Mutating a minibinder against a MOSC domain-containing protein

The starting design is a helical minibinder of 65 residues, modelled against a MOSC domain-containing protein from Campylobacterota. All structures and binding effects described here are computed, and none has been measured.

Target sequence: MKMMSLHAIIIGEKAKEPLRYVESAQAVKGKGLEGDRYFYGQGTFNKPQLSQDVREISILPFESLAACNSRLESHLDFLDLRRNLIIKNFDASLLEEKIFSIGTTKFRIVRTCPPCRYLSRLLDEDMMKGLKHIGGYRALIVQSGMISVGDEISY

Starting design: MTLLERLIALFGAKRERQIRQMERYARAKNINLESMSPEQLEAAYIRFLRAWRDARIRGEKLPGE

Predicted structure:
Amino acid sequence: MKMMSLHAIIIGEKAKEPLRYVESAQAVKGKGLEGDRYFYGQGTFNKPQLSQDVREISILPFESLAACNSRLESHLDFLDLRRNLIIKNFDASLLEEKIFSIGTTKFRIVRTCPPCRYLSRLLDEDMMKGLKHIGGYRALIVQSGMISVGDEISY
Amino acid sequence: MTLLERLIALFGAKRERQIRQMERYARAKNINLESMSPEQLEAAYIRFLRAWRDARIRGEKLPGE
């Protein structure tokens, strides 16, 4: 059985800037990842009255990129998919209805993260097809802490 | 084979829009695609796609646009 592990952390500091990899991030309950535009209230999902949608962290299974590229015959990379956390060997069935840890941070999965029309237009790709059923999940930070590339997921 | 035909064979006919934009980008940057191997063309295409998507995020024009 392979351990689930944090392969990459991806954030974007400002609207209309490309996303970037970071080696670690501070995760804050109710706010998200420090350094991400949603953390500072500049993202489309960061509205004070919308707690779940604006403060959720997006998770993509590492394996979804290769599957998406195969379906689309495309050359996307993780930065294109605009998810925050890339997790190897991710198995949501092991984490559903549980609090899980990455580093010193605790999370809870709240829903699937389907592709949207914005992403399809941005990439000029049929992302509804490419990410169908493999687009990942959204999670809440239930305990603030740090996360780092290479952290194993414990639950 | 023409350059376009080579690119379509590598990347697929459904990618013609991206391929033609890559050709315009290469021309504007003085990149000689015709001299490239298939492996070099694939690397150039991936590099072009990154540049193109980054420009769209920024609301900027890419060379050749």
């Amino acid at each position: 059985m392979k351990m689930m592990s944090l392969h990459a952390i991806i954030i974007g500091e400002k609207a209309k800037e490309p996303l970037r990899y970071v080696e670690s991030a501070q995760a804050v309950k109710g706010k998200g990842l420090e350094g991400d535009r949603y953390f500072y209230g500049q993202g489309t999902f960061n509205k004070p009255q919308l707690s779940q949608d604006v403060r959720e962290i997006s998770i993509l299974p590492f394996e979804s990129l290769a599957a998406c590229n195969s379906r689309l015959e495309s050359h996307l990379d993780f930065l294109d998919l605009r998810r925050n956390l890339i997790i190897k060997n991710f198995d949501a069935s092991l984490l559903e209805e549980k609090i899980f840890s990455i580093g010193t941070t605790k999370f809870r999965i709240v829903r699937t993260c389907p592709p949207c029309r914005y992403l399809s237009r941005l990439l000029d790709e049929d992302m509804m097809k490419g990410l169908k059923h493999i687009g990942g999940y959204r999670a809440l930070i239930v305990q603030s802490g740090m996360i780092s590339v290479g952290d194993e997921i414990s639950y | 084979m023409t350059l376009l035909e080579r690119l379509i064979a590598l990347f697929g006919a459904k990618r013609e829009r991206q391929i033609r934009q890559m050709e315009r980008y290469a021309r504007a940057k003085n990149i000689n695609l015709e001299s490239m191997s298939p492996e070099q063309l694939e690397a150039a295409y991936i590099r072009f796609l990154r540049a193109w998507r980054d420009a769209r995020i920024r609301g900027e024009k890419l060379p050749g646009e």

The binder lays its third helix across a patch of target loops and helices. Along that helix, Glu42, Tyr45 and Ile46 meet target His75, Arg50 and Arg53 pair with target carboxylates, Arg56 hydrogen-bonds to the target backbone, and Ile57 rests near target Pro18. The binder's first loop and second helix reach target Leu72 to Ser74, Asp124 and Glu125. Each design below is made from, and compared with, the best so far, called the parent.

1. What does R15I do in the binder's first loop? The modelled interface deteriorates. Arg15 hydrogen-bonds to the backbone of target Leu72 and Glu73, lies against Ser74 and forms a salt bridge with Glu125. Isoleucine has neither side-chain donors nor charge, which probably explains the loss, although the mutant cannot be placed reliably on the target.

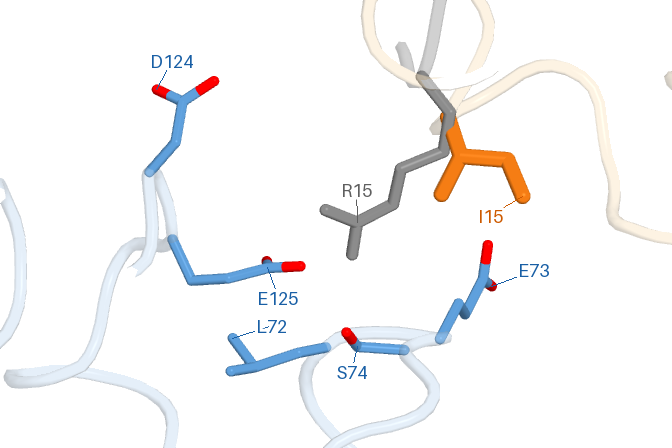
R15I is shown with the old side chain in gray, the new one in orange, and target residues including Leu72, Glu73 and Glu125 in blue. Here and below, any dashes link polar atoms that lie close in one sampled model; a bond that most other predictions lack is treated as absent in the text.

2. How does R53V, in the third helix, fare? It scores far below the parent. Arg53 bridges target Asp80 and Glu125 while leaning on Leu123. No dependable arrangement emerges for the mutant, but a short, uncharged valine is unlikely to replace a side chain that spans those acids.

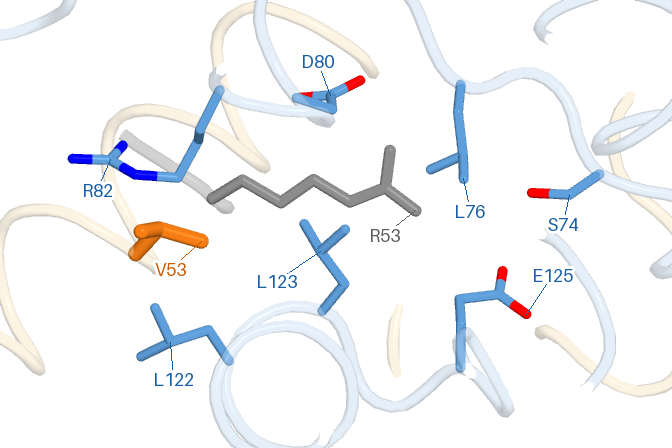
R53V is shown with target residues including Asp80, Leu123 and Glu125.

3. What follows from R50N, a turn earlier on that helix? The modelled interaction gets weaker. Arg50 forms salt bridges with target Asp77 and Asp80, while the contacts of Asn50 are uncertain. Asparagine can hydrogen-bond but is shorter and neutral, suggesting that polarity alone is not enough here.

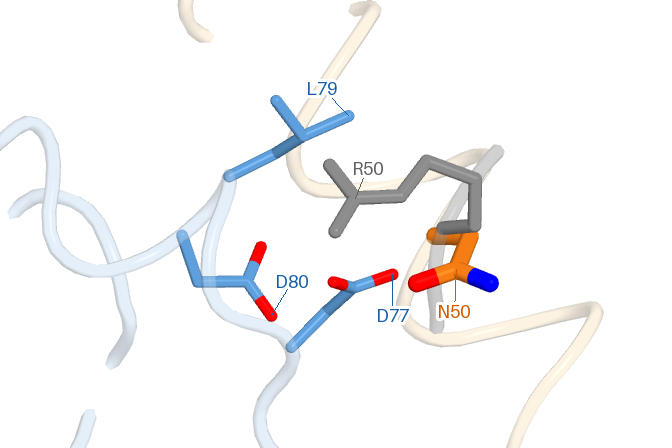
R50N appears beside target Asp77, Leu79 and Asp80.

4. What happens when R50Y and R56E are combined? The modelled interface deteriorates sharply, and the binder's position becomes uncertain. Tyrosine removes the charge that pairs with target Asp77 and Asp80. Glutamate cannot donate the hydrogen bonds that Arg56 gives to the backbone of target Arg121 and Leu122. Either loss could matter, and this design does not separate them.

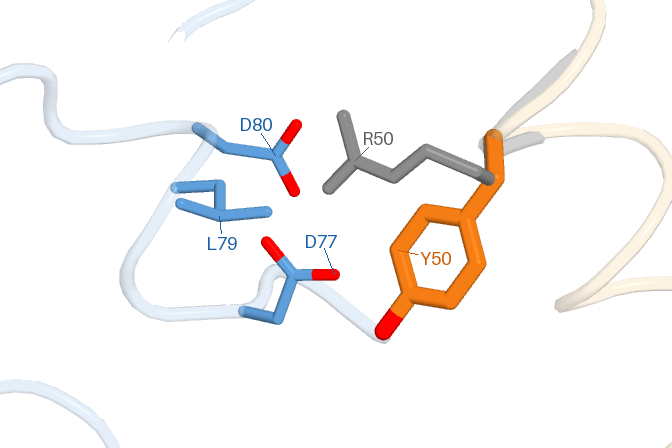
R50Y is shown near target Asp77, Leu79 and Asp80, with the variant laid onto the parent's pose.

5. How does R53H compare with the parent? The modelled interaction is much weaker, with no trustworthy placement. Histidine is polar, but it is shorter than arginine and mostly neutral, so it probably cannot maintain the salt bridges to target Asp80 and Glu125.

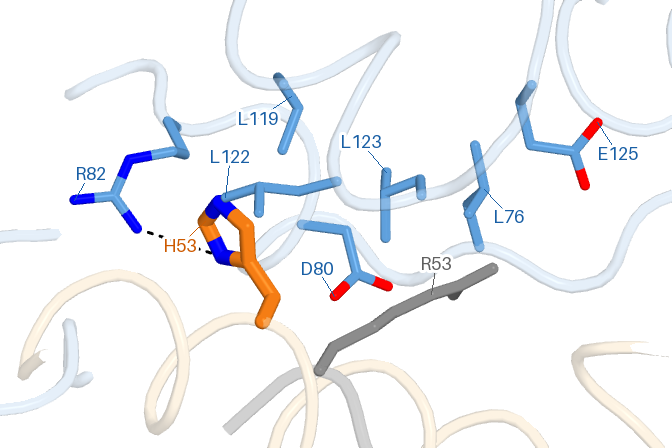
R53H is drawn among target residues including Asp80, Arg82, Leu123 and Glu125.

6. What comes of pairing R15T with R53Y? The design scores far below the parent, and its contacts cannot be read with confidence. Both arginines pair with target Glu125, and Arg53 also reaches Asp80. The new hydroxyl groups presumably substitute poorly for those charges, though each mutation's share is unknown.

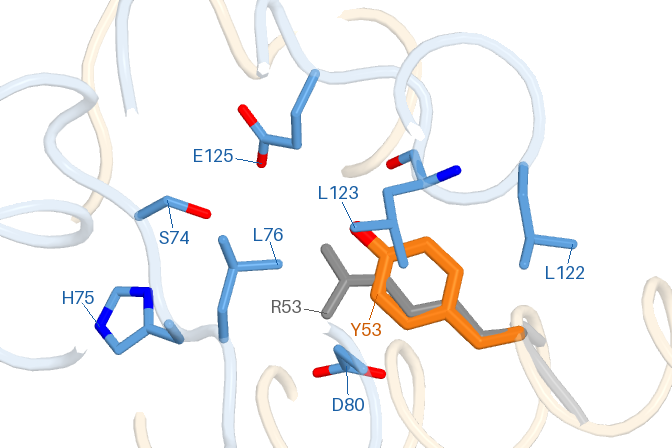
R53Y is shown near target Asp80, Leu123 and Glu125, with the variant superimposed on the parent's pose.

7. What is the effect of I46Q in the third helix? The design scores about level with the parent and is not carried forward. Ile46 rests against target His75, which glutamine only grazes. Elsewhere, binder Trp52 gains contact with target Leu123, and binder Lys14 loses its salt bridge to target Glu73. Either these shifts cancel or close packing at position 46 matters little.

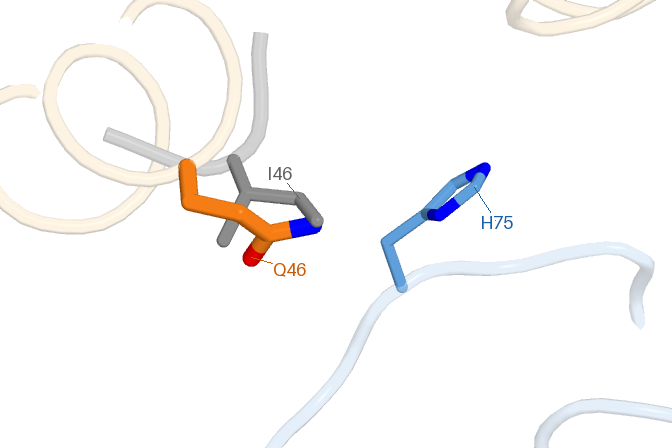
I46Q appears next to target His75.

8. Where does R15M leave the design? It falls below the parent, without a reliable bound arrangement. Methionine is long and flexible like arginine, but its side chain cannot donate hydrogen bonds to the backbone of target Leu72 and Glu73 or pair with Glu125. Together with R15I, this suggests that arginine's charged tip is what counts.

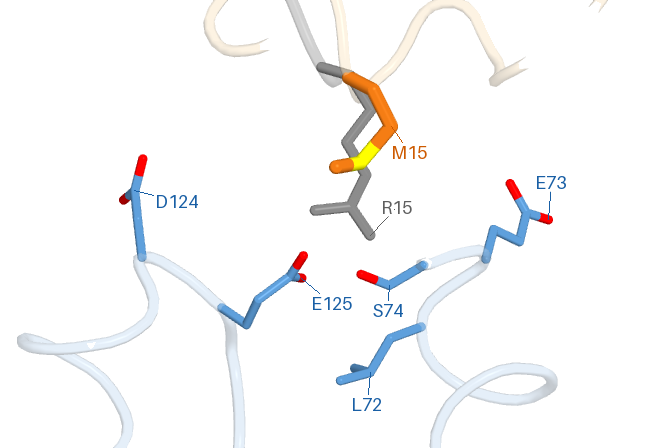
R15M is shown with target Leu72, Glu73, Ser74, Asp124 and Glu125.

9. What does I57K do near the end of the third helix? The modelled interface deteriorates greatly. Ile57 nestles against target Lys16, Glu17, Pro18 and Leu122. The mutant's position is unresolved, but replacing a branched hydrocarbon with a charged chain plausibly spoils that packing and brings like charges together near target Lys16.

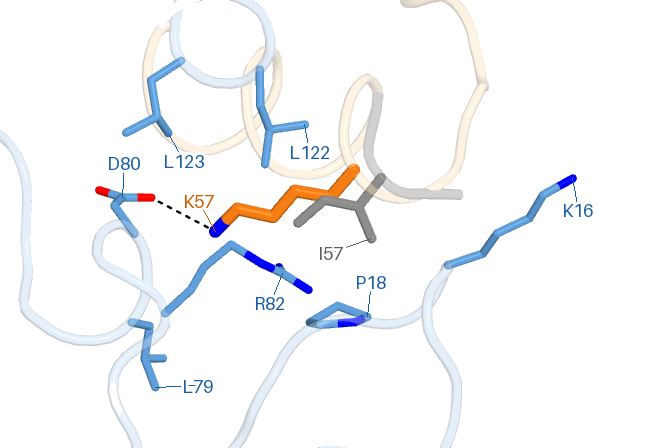
I57K is drawn with target residues including Lys16, Pro18 and Leu122.

10. How do I46Q and R53H behave together? The modelled interaction gets weaker, and no clear docking emerges. Losing the salt bridges from Arg53 to target Asp80 and Glu125 is the likelier cause, since I46Q alone, beside target His75, changes little. The drop is smaller than for R53H alone, which the contacts do not explain.

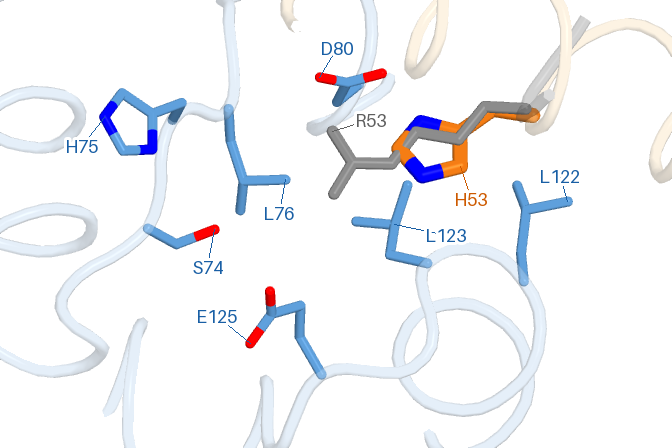
R53H appears with target residues including His75, Asp80 and Glu125.

11. What results from R53N? The design lands far below the parent and cannot be positioned with confidence. Like valine and histidine, asparagine lacks arginine's reach and dependable positive charge, so target Asp80 and Glu125 probably lose their shared partner.

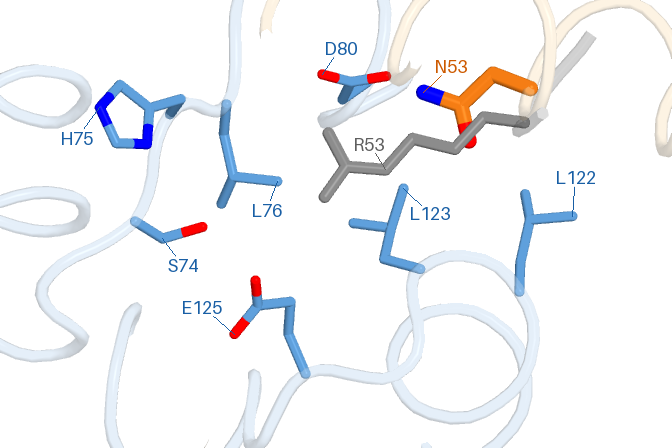
R53N is shown near target Asp80, Leu123 and Glu125, with the variant overlaid on the parent's pose.

12. What happens with E42V and R56K, toward opposite ends of the third helix? The modelled interface improves, and this design becomes the parent. Val42 gives up glutamate's hydrogen bond to target His75 and hardly reaches it. Lys56 keeps the backbone hydrogen bond to target Leu122, drops that to Arg121 and settles against Leu122. Binder Arg53 gains a hydrogen bond to the backbone of target Leu123 but loses its salt bridge to Glu125. Binder Lys14 loses its salt bridge to target Glu73, and binder Trp52 eases away from target Asp124. Removing a negative charge near an acidic surface may help, as may the new packing, but neither mutation can be credited alone.

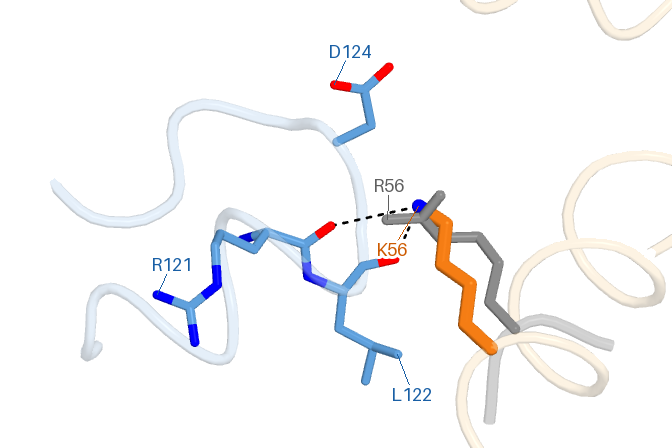
R56K is drawn beside target Arg121, Leu122 and Asp124.

13. What does M22F do in the second helix? The modelled interaction is essentially unchanged, and the parent stays. Neither methionine nor phenylalanine makes lasting contact with the target, so this exchange of hydrophobic side chains probably has little to act on.

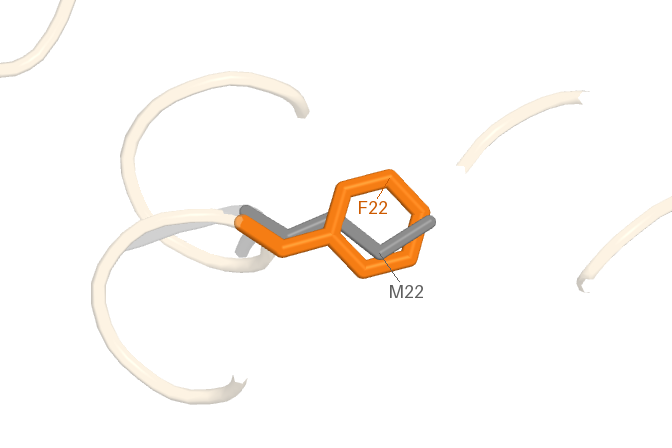
M22F is shown with no target residue close enough to be drawn.

14. How do Q18R and R47Q fare together? They score about the same as the parent and are not kept. In the second helix, Gln18 lies against target Asp124 and hydrogen-bonds to its backbone and to Glu125, whereas Arg18 forms a salt bridge with Asp124. Position 47 has no persistent target contact before or after. Binder Trp52 regains contact with target Asp124, while binder Arg15 leaves target Ser74. The gains and losses appear to balance.

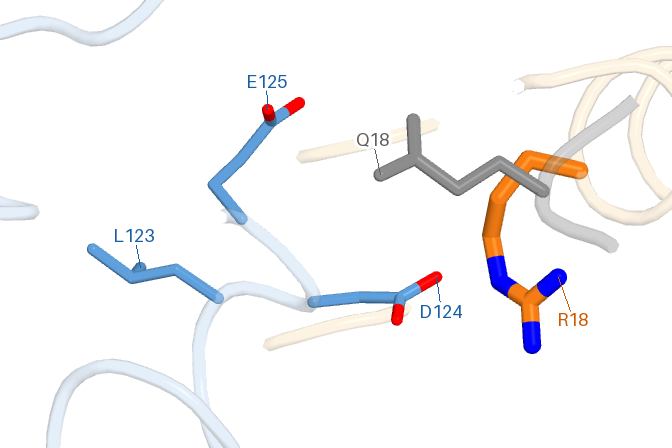
Q18R appears with target Leu123, Asp124 and Glu125.

15. What follows from W52R in the third helix? The modelled interaction gets much stronger, and this design becomes the parent. Trp52 only brushes target Asp124, whereas Arg52 forms a salt bridge with it. Binder Arg53 also gains a salt bridge to target Asp77 and packing against Leu122, while losing its hydrogen bond to the Leu123 backbone. Binder Arg15 loses contact with target Ser74. A flexible cation likely suits Asp124 better than a bulky indole does, and the adjustment of Arg53 may add to the gain.

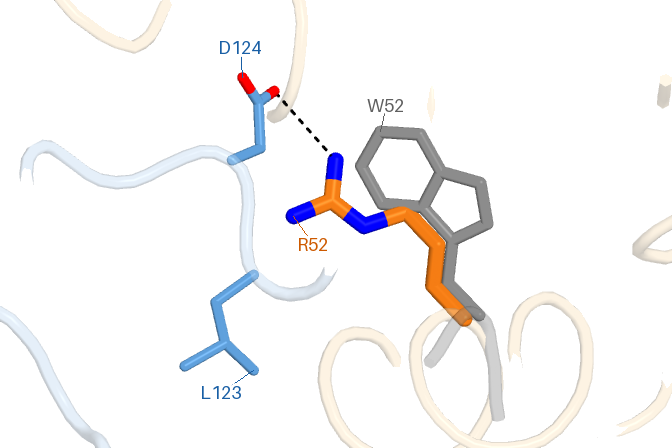
W52R is shown beside target Leu123 and Asp124.

16. What is the effect of K56D? The design scores far below the parent, with no convincing placement. In the parent, Lys56 hydrogen-bonds to the backbone of target Arg121 and Leu122 and lies along Leu122. Aspartate is short, negative and unable to donate to backbone carbonyls, so it is probably mismatched here.

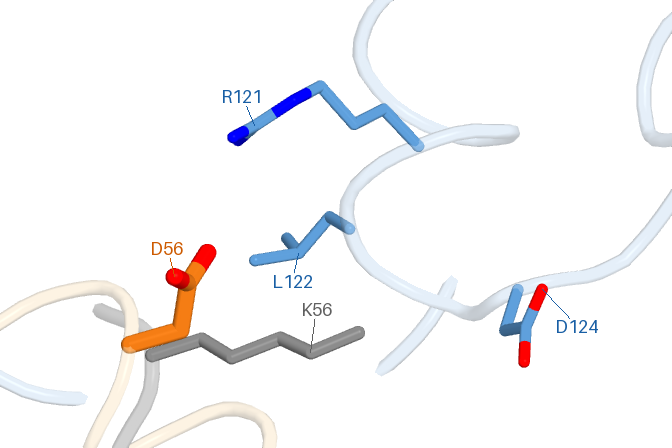
K56D is drawn with target Arg121, Leu122 and Asp124.

17. What comes of combining R53K with K56Y? The modelled interface deteriorates severely, and the parent stays. Lys53 keeps the salt bridge to target Asp80 and contact with Leu122, but loses Asp77 and Leu123. Tyr56 rests on target Tyr118, Arg121 and Leu122 without lysine's backbone hydrogen bonds, which binder Arg52 takes over while also pressing against target Asp124. Binder Arg50, Asp54 and Ile57 lose their respective contacts with target Asp77, Pro18 and Glu17. The new contacts apparently cannot offset losses along the helix, though the responsibility cannot be divided between the mutations.

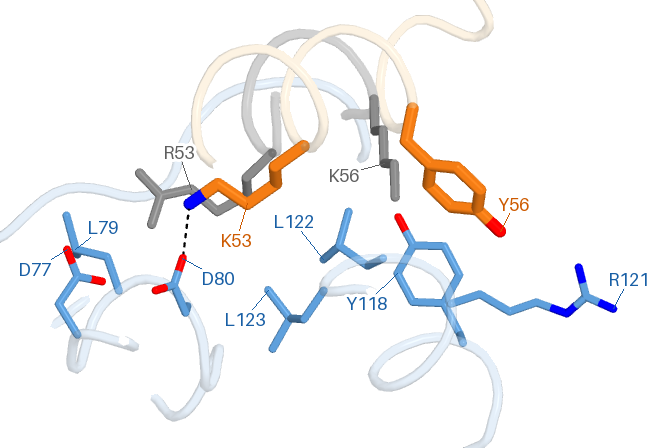
R53K and K56Y are shown with target residues including Asp77, Asp80, Tyr118 and Leu122.

The best design overall is design 15, which carries E42V, W52R and R56K. It scores far above the starting design, and its interface is predicted with confidence.

Final design: MTLLERLIALFGAKRERQIRQMERYARAKNINLESMSPEQLVAAYIRFLRARRDAKIRGEKLPGE

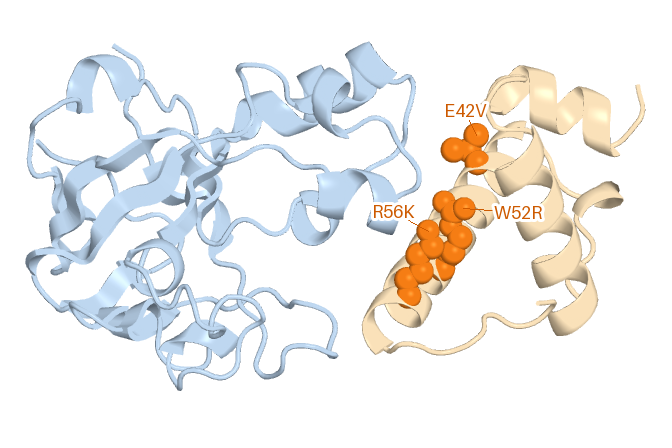
The whole final complex is shown with the target in pale blue, the binder in pale orange and the side chains that differ from the start as orange spheres.

The predictions favor a binder that presents long, positively charged side chains to this target's acids. In the final design, binder Arg53 pairs with target Asp77 and Asp80, Arg50 with target Asp77, Arg52 with target Asp124, and Arg15 with target Glu125. Arginine at 52 gives the largest modelled gain, and every design that replaces Arg53 scores below its parent. Donors to the target backbone also appear valuable, with Arg15 reaching target Leu72 and Glu73, and Lys56 reaching target Arg121 and Leu122. Beside target Pro18, binder position 57 favors hydrophobic isoleucine over lysine, so added positive charge does not help everywhere.

Binder positions 18, 22, 46 and 47 tolerate the mutations tried, and position 42 accepts valine alongside R56K. The predictions argue against neutral replacements at 15, 50 and 53, an acidic side chain at 56, and lysine at 57.